# Changing a minibinder against a Prosthecochloris cupin protein

A tryptophan lies on one of the target's strands, among leucines, valines and a tyrosine, with small-residue loops and a glutamate elsewhere in the site. The target is a Nif11 domain/cupin protein from Prosthecochloris, possibly just one domain of it. The binder has 72 residues and meets it with two helices.

Target sequence: MANVPTEEVAEVLGASVGAAGVRIERIVSPLGHSSPDEGWYDQDEAEWVTVLQGSAGLVYDDGREVVLKEGEYVTIRPHERHRVAWTDKERVTVWLAVFWREGVTGCG

Starting binder: SNEEEAEIVKKRLEAYEEGKNNIFEILENGEGKSESEEENEEELKEAKEIIKEIFEADKEELKEELEELEED

Backbone model:
């Protein structure tokens, strides 16, 4: 029986304790998923994300769109507002996301 | 055709390797830096092992798919 979710599911695969605070998540988006109308994701952590299966479009609040196919990746800076515009309608989209906290760079 | 599908899978495998190298390079170059090099090294080793295991699992699935495509 295939495990096709009807809602987005995230699983934390690992997290470290320490100043960098690395967190690794495997995220499964249902077919044709888009972010809810809750506004933009705005997070303290830097994020590197790749599509392991399927495809997706990310949009930023300045109107940029990034399309990710399997194996493609993007880095999202802290507080860079973004959302998922769409995901693949034929295959469940599986993401690997790596989050970390950047050092104190508030003066620069 | 199976040949076209196999080439797509091969490109996915190459992209996975490139992506893995990219995230490792980011973590090693300190763009997510902390003030302690010792804590960074420990966190980097743990993170890289987890990431490597995830990529190895997905690559294994793709290698199985590639083998099926090449059998026919």
């Amino acid at each position: 029986m295939a495990n096709v979710p009807t809602e987005e599911v995230a699983e934390v695969l690992g997290a470290s304790v320490g100043a960098a605070g690395v967190r690794i998540e495997r995220i499964v988006s249902p077919l044709g998923h888009s972010s809810p109308d809750e506004g933009w994701y705005d997070q303290d952590e830097a994020e590197w994300v790749t599509v392991l299966q399927g495809s997706a479009g990310l949009v930023y609040d300045d109107g940029r769109e990034v399309v990710l196919k399997e194996g493609e990746y993007v880095t999202i800076r802290p507080h860079e507002r973004h959302r998922v515009a769409w995901t693949d309608k034929e295959r469940v989209t599986v993401w690997l996301a790596v989050f970390w906290r950047e050092g104190v760079t508030g003066c620069g | 055709s199976n040949e076209e599908e196999a080439e797509i899978v091969k490109k996915r495998l190459e992209a996975y390797e490139e992506g893995k190298n990219n995230i490792f390079e980011i973590l090693e170059n300190g763009e997510g830096k902390s003030e302690s090099e010792e804590e960074n090294e420990e966190e980097l080793k743990e993170a890289k092992e987890i990431i490597k295991e995830i990529f190895e699992a997905d690559k294994e699935e793709l290698k199985e798919e590639l083998e099926e495509l090449e059998e026919d």

All structures and outcomes here are computed, not measured: they reflect how a structure prediction model rates each variant's interface. Changes are always in the binder, and each variant is compared with the template, the leading design at that point.

## R12T and F55L

With R12T and F55L, the model finds binding far less likely. In the template, helix 1's Arg12 forms a salt bridge with target Glu70, while helix 2's Phe55 rests against target Trp48 and Leu96. Threonine has no charge and leucine covers less surface, so either could be costly. The variant cannot be placed reliably, leaving its contacts unknown.

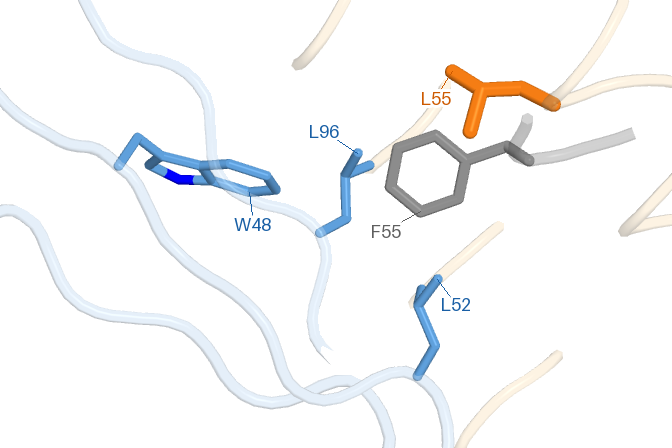
F55L near target Trp48, Leu52 and Leu96, overlaid on the earlier pose, with the old side chain gray, the new one orange and target residues blue. Only one of the repeated predictions is pictured each time, with dashes for its possible hydrogen bonds; only those that persist from model to model count as bonds in the text.

## K33E and L44I

K33E with L44I is more likely to bind, by the model, and becomes the template. Neither original residue holds a lasting contact. Afterwards, binder Glu33 grazes target Ala19, and binder Ile44 brushes target Ala20 and Val22. Such faint contacts do not explain the gain.

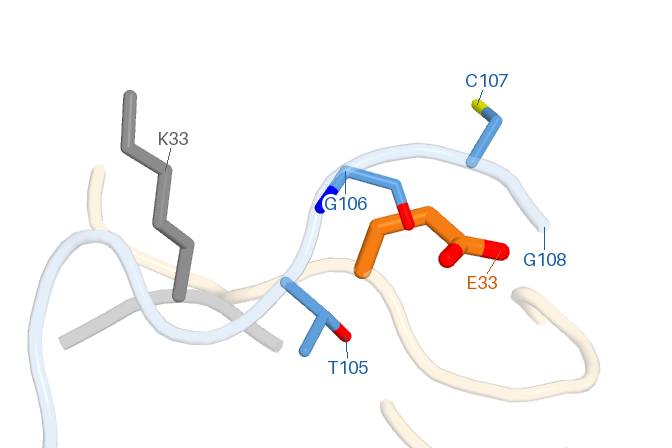
K33E with target Thr105, Gly106, Cys107 and Gly108, the old binder overlaid on the new pose.

## A15N, E39K and D58Y

A15N, E39K and D58Y together raise the predicted likelihood of binding, and all are carried forward. Binder Asn15 keeps alanine's contact with target Gly71 and adds a hydrogen bond to the backbone of target Glu70. Binder Tyr58 settles against target Leu52, which aspartate only skims; a ring plausibly suits that hydrophobic neighbor better than a charge. Binder position 39 stays off the interface.

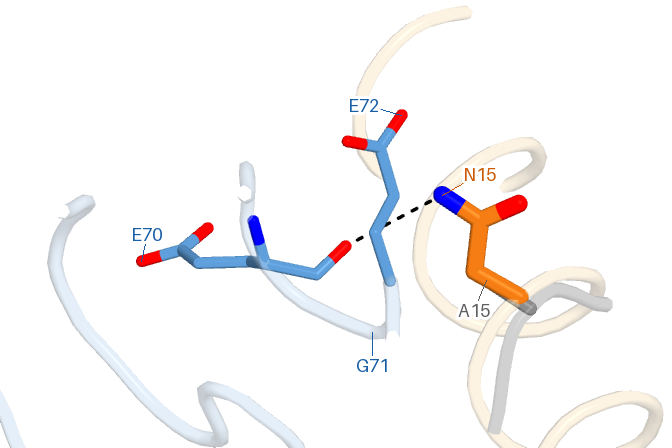
A15N beside target Glu70, Gly71 and Glu72.

## N22S and E43S

N22S and E43S leave the modelled chance of binding about the same, so the template stays. Binder Ser22, like asparagine, hydrogen bonds to target Trp48 and touches Tyr73. Binder Ser43 trades glutamate's contacts with target Ser16 and Gly18, including a backbone hydrogen bond, for contact with Ala20. Small polar residues appear tolerable at both positions.

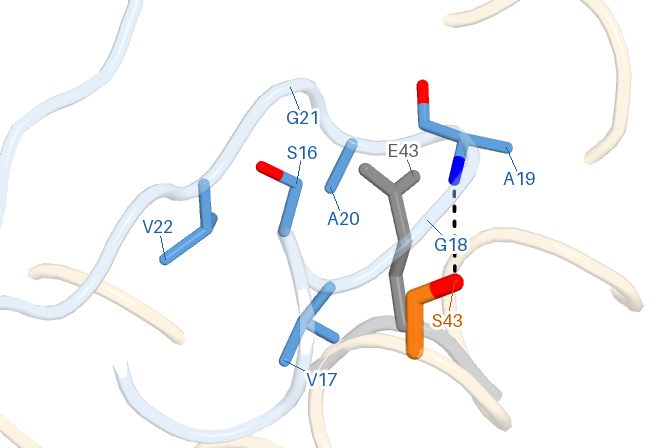
E43S along the target segment from Ser16 to Val22.

## I23A and E43S

Pairing I23A with E43S makes binding far less likely in the model. Binder Ser43 again shifts to target Ala20. In helix 1, Ile23 spans target Trp48 and Val98, but alanine reaches only Trp48. Since the previous variant tolerates E43S, the lost bulk at position 23 is the likelier cause.

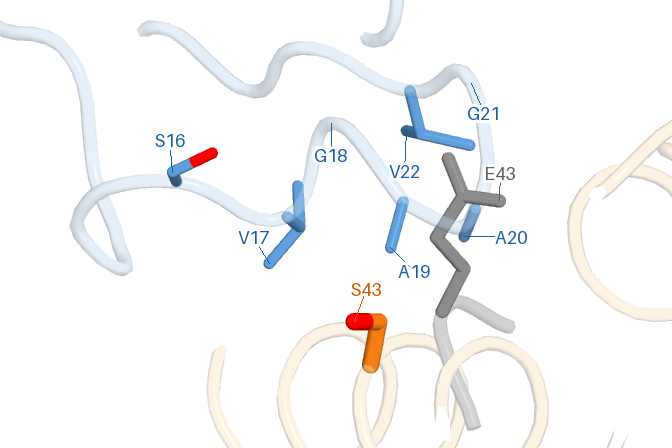
E43S with target Ser16, Gly18, Ala20 and neighboring residues.

## G19A, I23A and A47L

The model rates G19A, I23A and A47L about as likely to bind as the template, which is retained. Binder Ala23 again misses target Val98. However, binder Ala19 sits against target Trp48 and Tyr73, which glycine hardly reaches. In helix 2, Leu47 extends alanine's contact with target Val22 to Gly14, Ala15 and Ile24. This added packing may offset the loss.

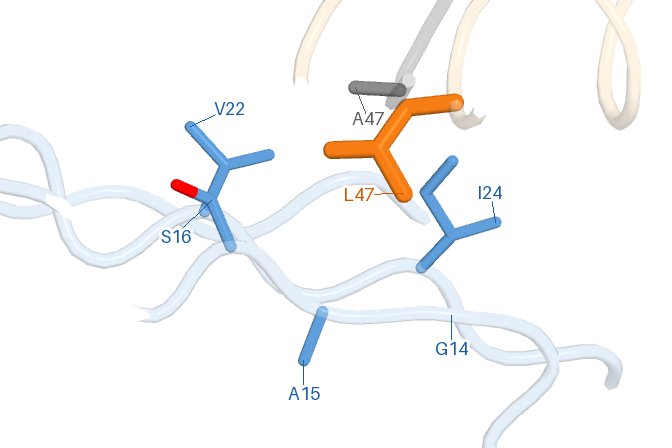
A47L among target Gly14, Ala15, Ser16, Val22 and Ile24.

## E17T and I23A

A variant carrying E17T and I23A is far less likely to bind, by the model. Binder position 17 has no stable contact with either side chain, while binder Ala23 once more lets go of target Val98. The pattern suggests that shortening Ile23 is costly without extra packing elsewhere.

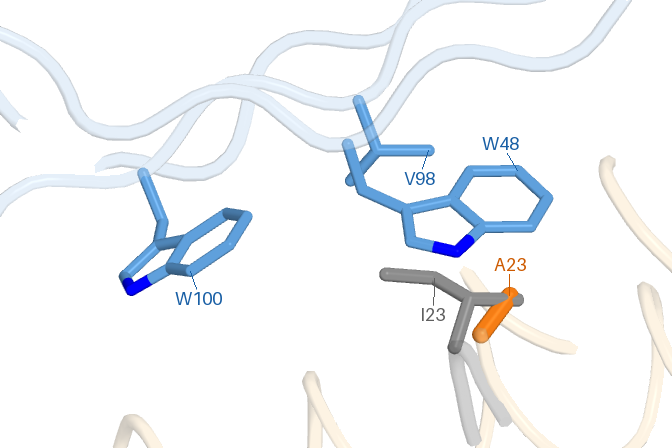
I23A facing target Trp48, Val98 and Trp100.

## Y16N, I23V and G30E

Predicted binding becomes far less likely with Y16N, I23V and G30E. The template's Tyr16 lies against target Leu52 and Gly71 and hydrogen bonds to the Leu52 backbone, a reach asparagine probably cannot match. Valine trims the binder side chain facing target Trp48 and Val98, and glutamate adds charge at binder position 30, previously out of contact. No dependable pose emerges to separate these effects.

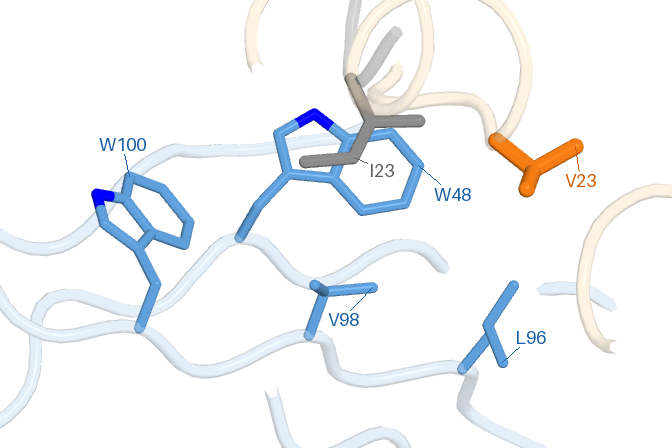
I23V near target Trp48, Leu96, Val98 and Trp100, overlaid on the earlier pose.

## E18R and N40A

E18R and N40A make little difference to the predicted likelihood of binding, and neither is kept. Binder position 18 only grazes target Tyr73, whichever charge it carries. Binder Ala40 brushes target Ala19 and Ala20, where asparagine brushes only Ala20. Both positions seem peripheral in this template.

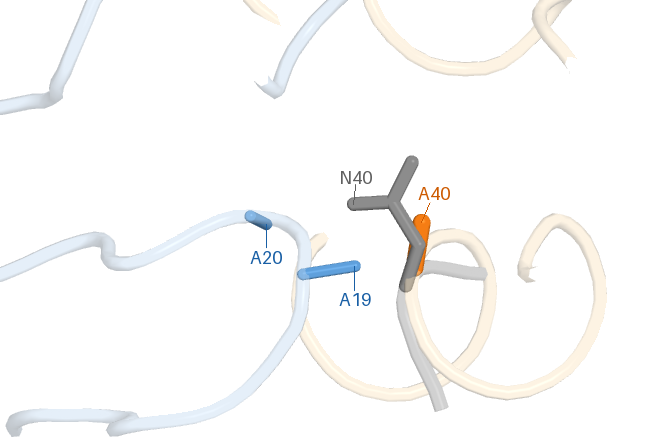
N40A beside target Ala19 and Ala20.

## S34V and Y58F

With S34V and Y58F, the variant is far less likely to bind, by the model. Binder position 34 remains out of contact, and binder Phe58 meets target Leu52 as tyrosine does. Elsewhere, binder Asn15 and Glu43 lose their hydrogen bonds to the target backbone. That may matter, but contacts at the changed positions do not account for the drop.

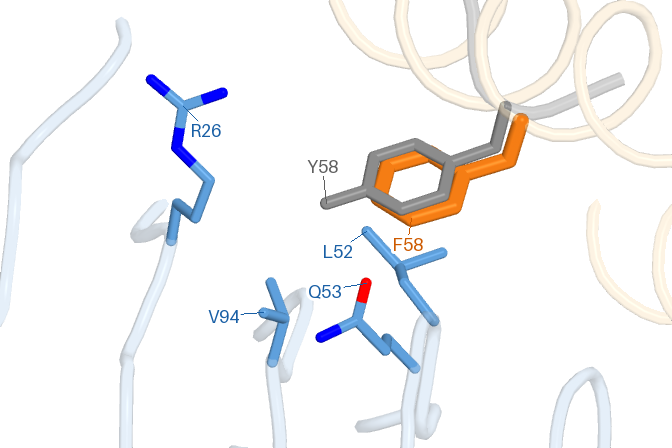
Y58F with target Arg26, Leu52, Gln53 and Val94.

## G19A, G30L and A47L

Combining G19A, G30L and A47L makes binding more likely in the model, giving a new template. Binder Ala19 again fits against target Trp48 and Tyr73, and binder Leu47 covers target Gly14, Ala15, Val22 and Ile24. Binder Leu30 reaches target Ala20 and Trp100, where glycine offers no side chain. Each change brings nonpolar surface to a largely nonpolar patch. Compared with the earlier G19A and A47L variant, this one both keeps Ile23 and adds Leu30, so either could supply the advantage.

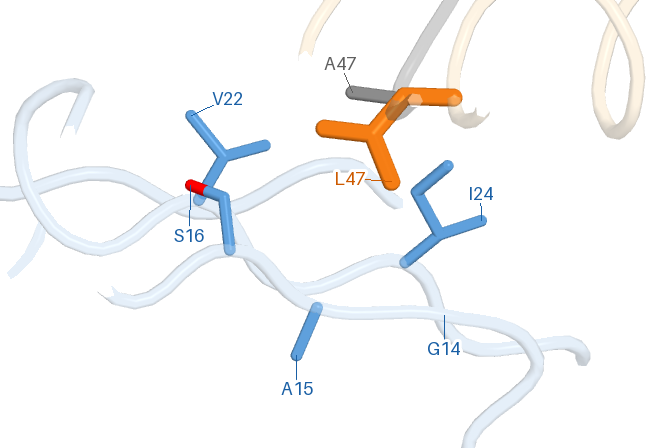
A47L against target Gly14, Ala15, Ser16, Val22 and Ile24.

## N22S and I23A

The modelled likelihood of binding holds roughly level with N22S and I23A, and the template stands. Binder Ser22 preserves the hydrogen bond to target Trp48, while binder Ala23 gives up target Val98. Both variants that tolerate I23A contain binder Ala19 and Leu47, supporting the idea that their packing compensates.

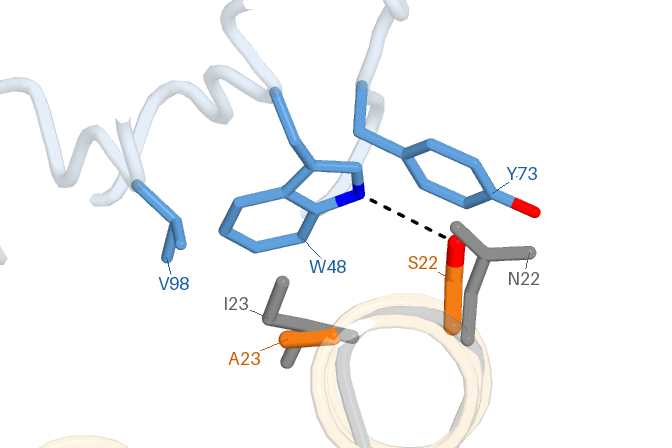
N22S and I23A around target Trp48, Tyr73 and Val98.

## N40M, I54W and Y58L

N40M, I54W and Y58L yield a variant less likely to bind, by the model. Binder position 40 moves its contact from target Ala19 to Gly18. Binder Trp54 keeps isoleucine's contact with target Leu13 but exchanges Leu52 for Arg26, while binder Leu58 still touches Leu52. The large indole and smaller leucine may together cover Leu52 less well.

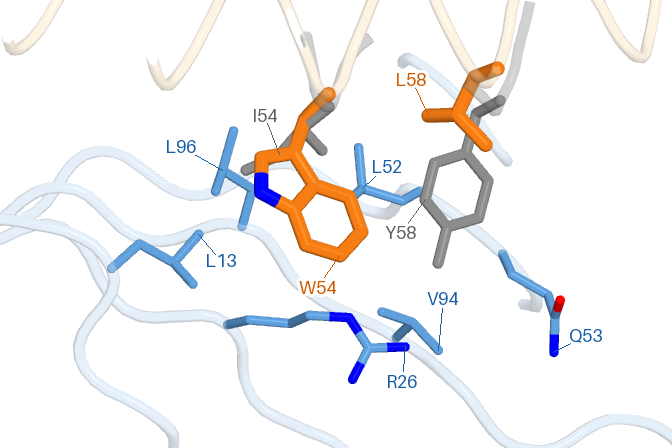
I54W and Y58L near target Leu13, Arg26, Leu52 and Leu96.

## Y16S and F55D

The model considers binding far less likely after Y16S and F55D. Binder Ser16 only skims target Gly71, losing tyrosine's packing against Leu52 and Glu70 and its hydrogen bond to the Leu52 backbone. Binder Asp55 abandons phenylalanine's contacts with target Leu52 and Leu96. Short polar side chains seem poor substitutes for rings here, though their separate costs are unknown.

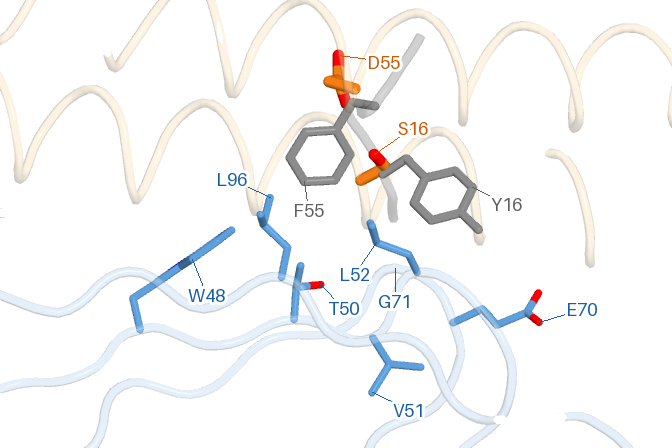
Y16S and F55D with target Trp48, Leu52, Glu70, Gly71 and Leu96.

## R12L, L47A and L62R

R12L, L47A and L62R produce no clear shift in the predicted chance of binding, and are not adopted. Binder Leu12 touches target Glu70 without a salt bridge, but binder Arg62, replacing a noncontacting leucine, now supplies one. Like Arg12 before it, Arg62 lies near the like charge of target Arg91. Binder Ala47 retains only faint contact with target Val22 and Ile24. The relocated bridge may cover for Arg12, and Leu47 is evidently dispensable in this combination.

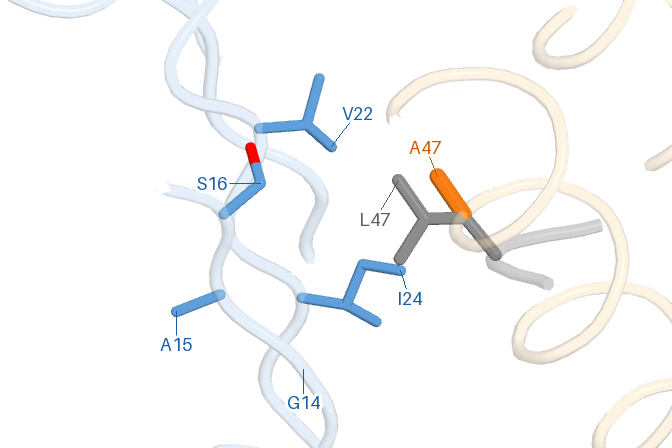
L47A facing target Gly14, Ala15, Ser16, Val22 and Ile24.

## R12K, I23K and I51T

Together, R12K, I23K and I51T are far less likely to give binding, by the model. Binder Lys12 maintains the salt bridge with target Glu70. Binder Lys23 still meets target Trp48 and Val98, but brings a charge to that hydrophobic patch. Binder Thr51 keeps isoleucine's contact with target Ile24 and adds Leu96, placing a hydroxyl among nonpolar groups. The contacts survive, so mismatched chemistry is a plausible cause.

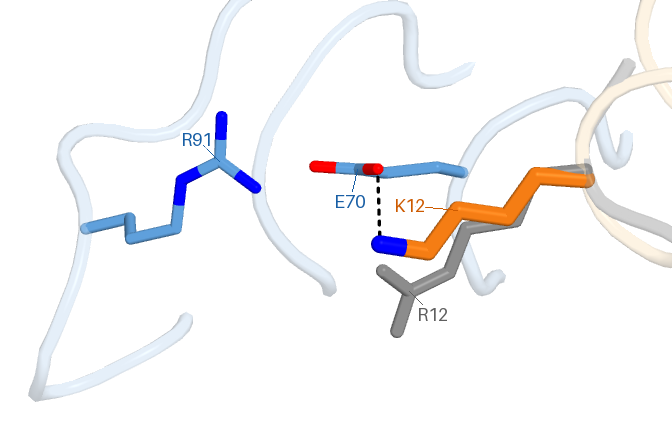
R12K with target Glu70 and Arg91.

## R12E, E18D and I26L

Binding is predicted to be far less likely with R12E, E18D and I26L. Binder Glu12 loses the bridge to target Glu70, whose charge it now shares, and pairs with target Arg26 instead. Binder Asp18 loses a faint contact with target Tyr73. Binder Leu26 keeps target Trp48 but, unlike isoleucine, misses Trp100. Both the charge reversal and the altered packing could contribute.

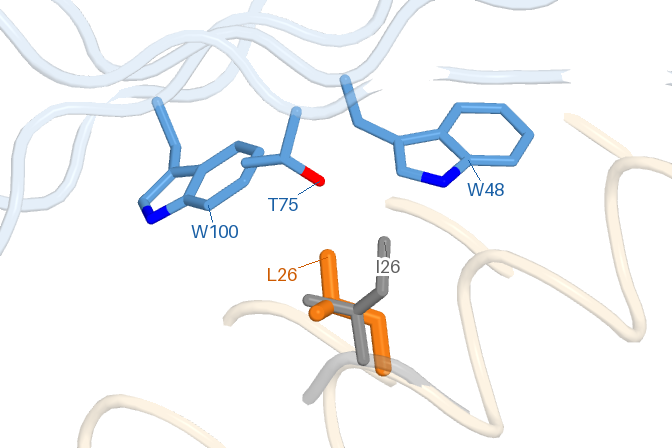
I26L near target Trp48, Thr75 and Trp100, the old binder overlaid on the new pose.

## N40A and E43S

N40A with E43S is more likely to bind, by the model, and becomes the template. Binder position 40 moves from target Ala19 to Val17. Binder Ser43 keeps contact with target Ser16 and hydrogen bonds to the backbone of Val17 rather than Gly18. Binder Ile44 and Leu47 also gain contact with target Val22 and Ser16, respectively. Smaller side chains may let helix 2 nestle closer to the loop. Neither change brings a gain in its earlier combinations, so the benefit may depend on their pairing or on this template.

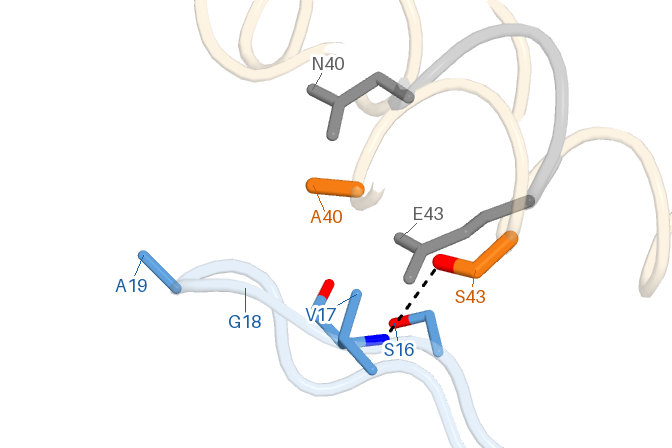
N40A and E43S beside target Ser16, Val17, Gly18 and Ala19.

## The resulting design

The best design carries A15N, G19A, G30L, K33E, E39K, N40A, E43S, L44I, A47L and D58Y. By the model, it is far more likely to bind than the starting binder, and its interface is predicted with confidence.

Final binder: SNEEEAEIVKKRLENYEEAKNNIFEILENLEGESESEEKAEESIKELKEIIKEIFEAYKEELKEELEELEED

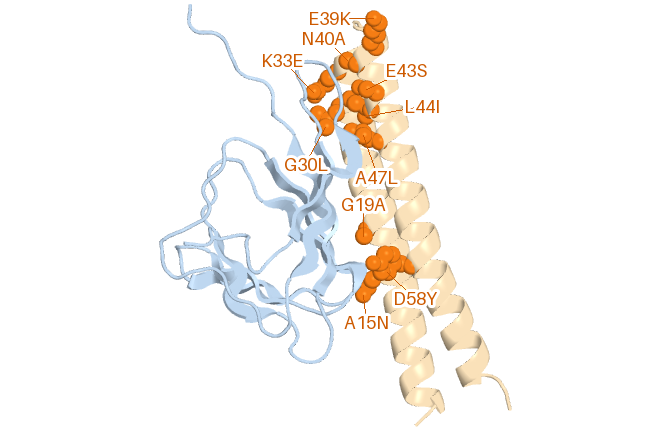
The whole final complex, with the target pale blue, the binder pale orange and side chains that differ from the start as orange spheres.

## What the target wants

The predictions favor nonpolar coverage of target Trp48, Tyr73, Val98 and Trp100, supplied by helix 1's Ala19, Ile23, Ile26 and Leu30. Asparagine or serine at binder position 22 can hydrogen bond to that Trp48. Around target Leu52, they favor the binder's aromatic Tyr16, Phe55 and Tyr58, with Ile54 alongside.

Target Glu70 appears to want a positive partner, from binder position 12 or possibly 62, while binder Asn15 bonds to its backbone. Along the target loop at Ser16 and Val17, small residues at binder positions 40 and 43 are favored together. Binder Ile44, Leu47, Ile50 and Ile51 cover the nearby nonpolar surface of target Leu13, Val22 and Ile24.

The predictions argue against shrinking binder Tyr16 or Phe55, putting charged or polar groups at positions 23 and 51, making position 12 acidic, or shortening Ile23 without compensating packing. Because every variant combines changes, these preferences remain inferences about each position.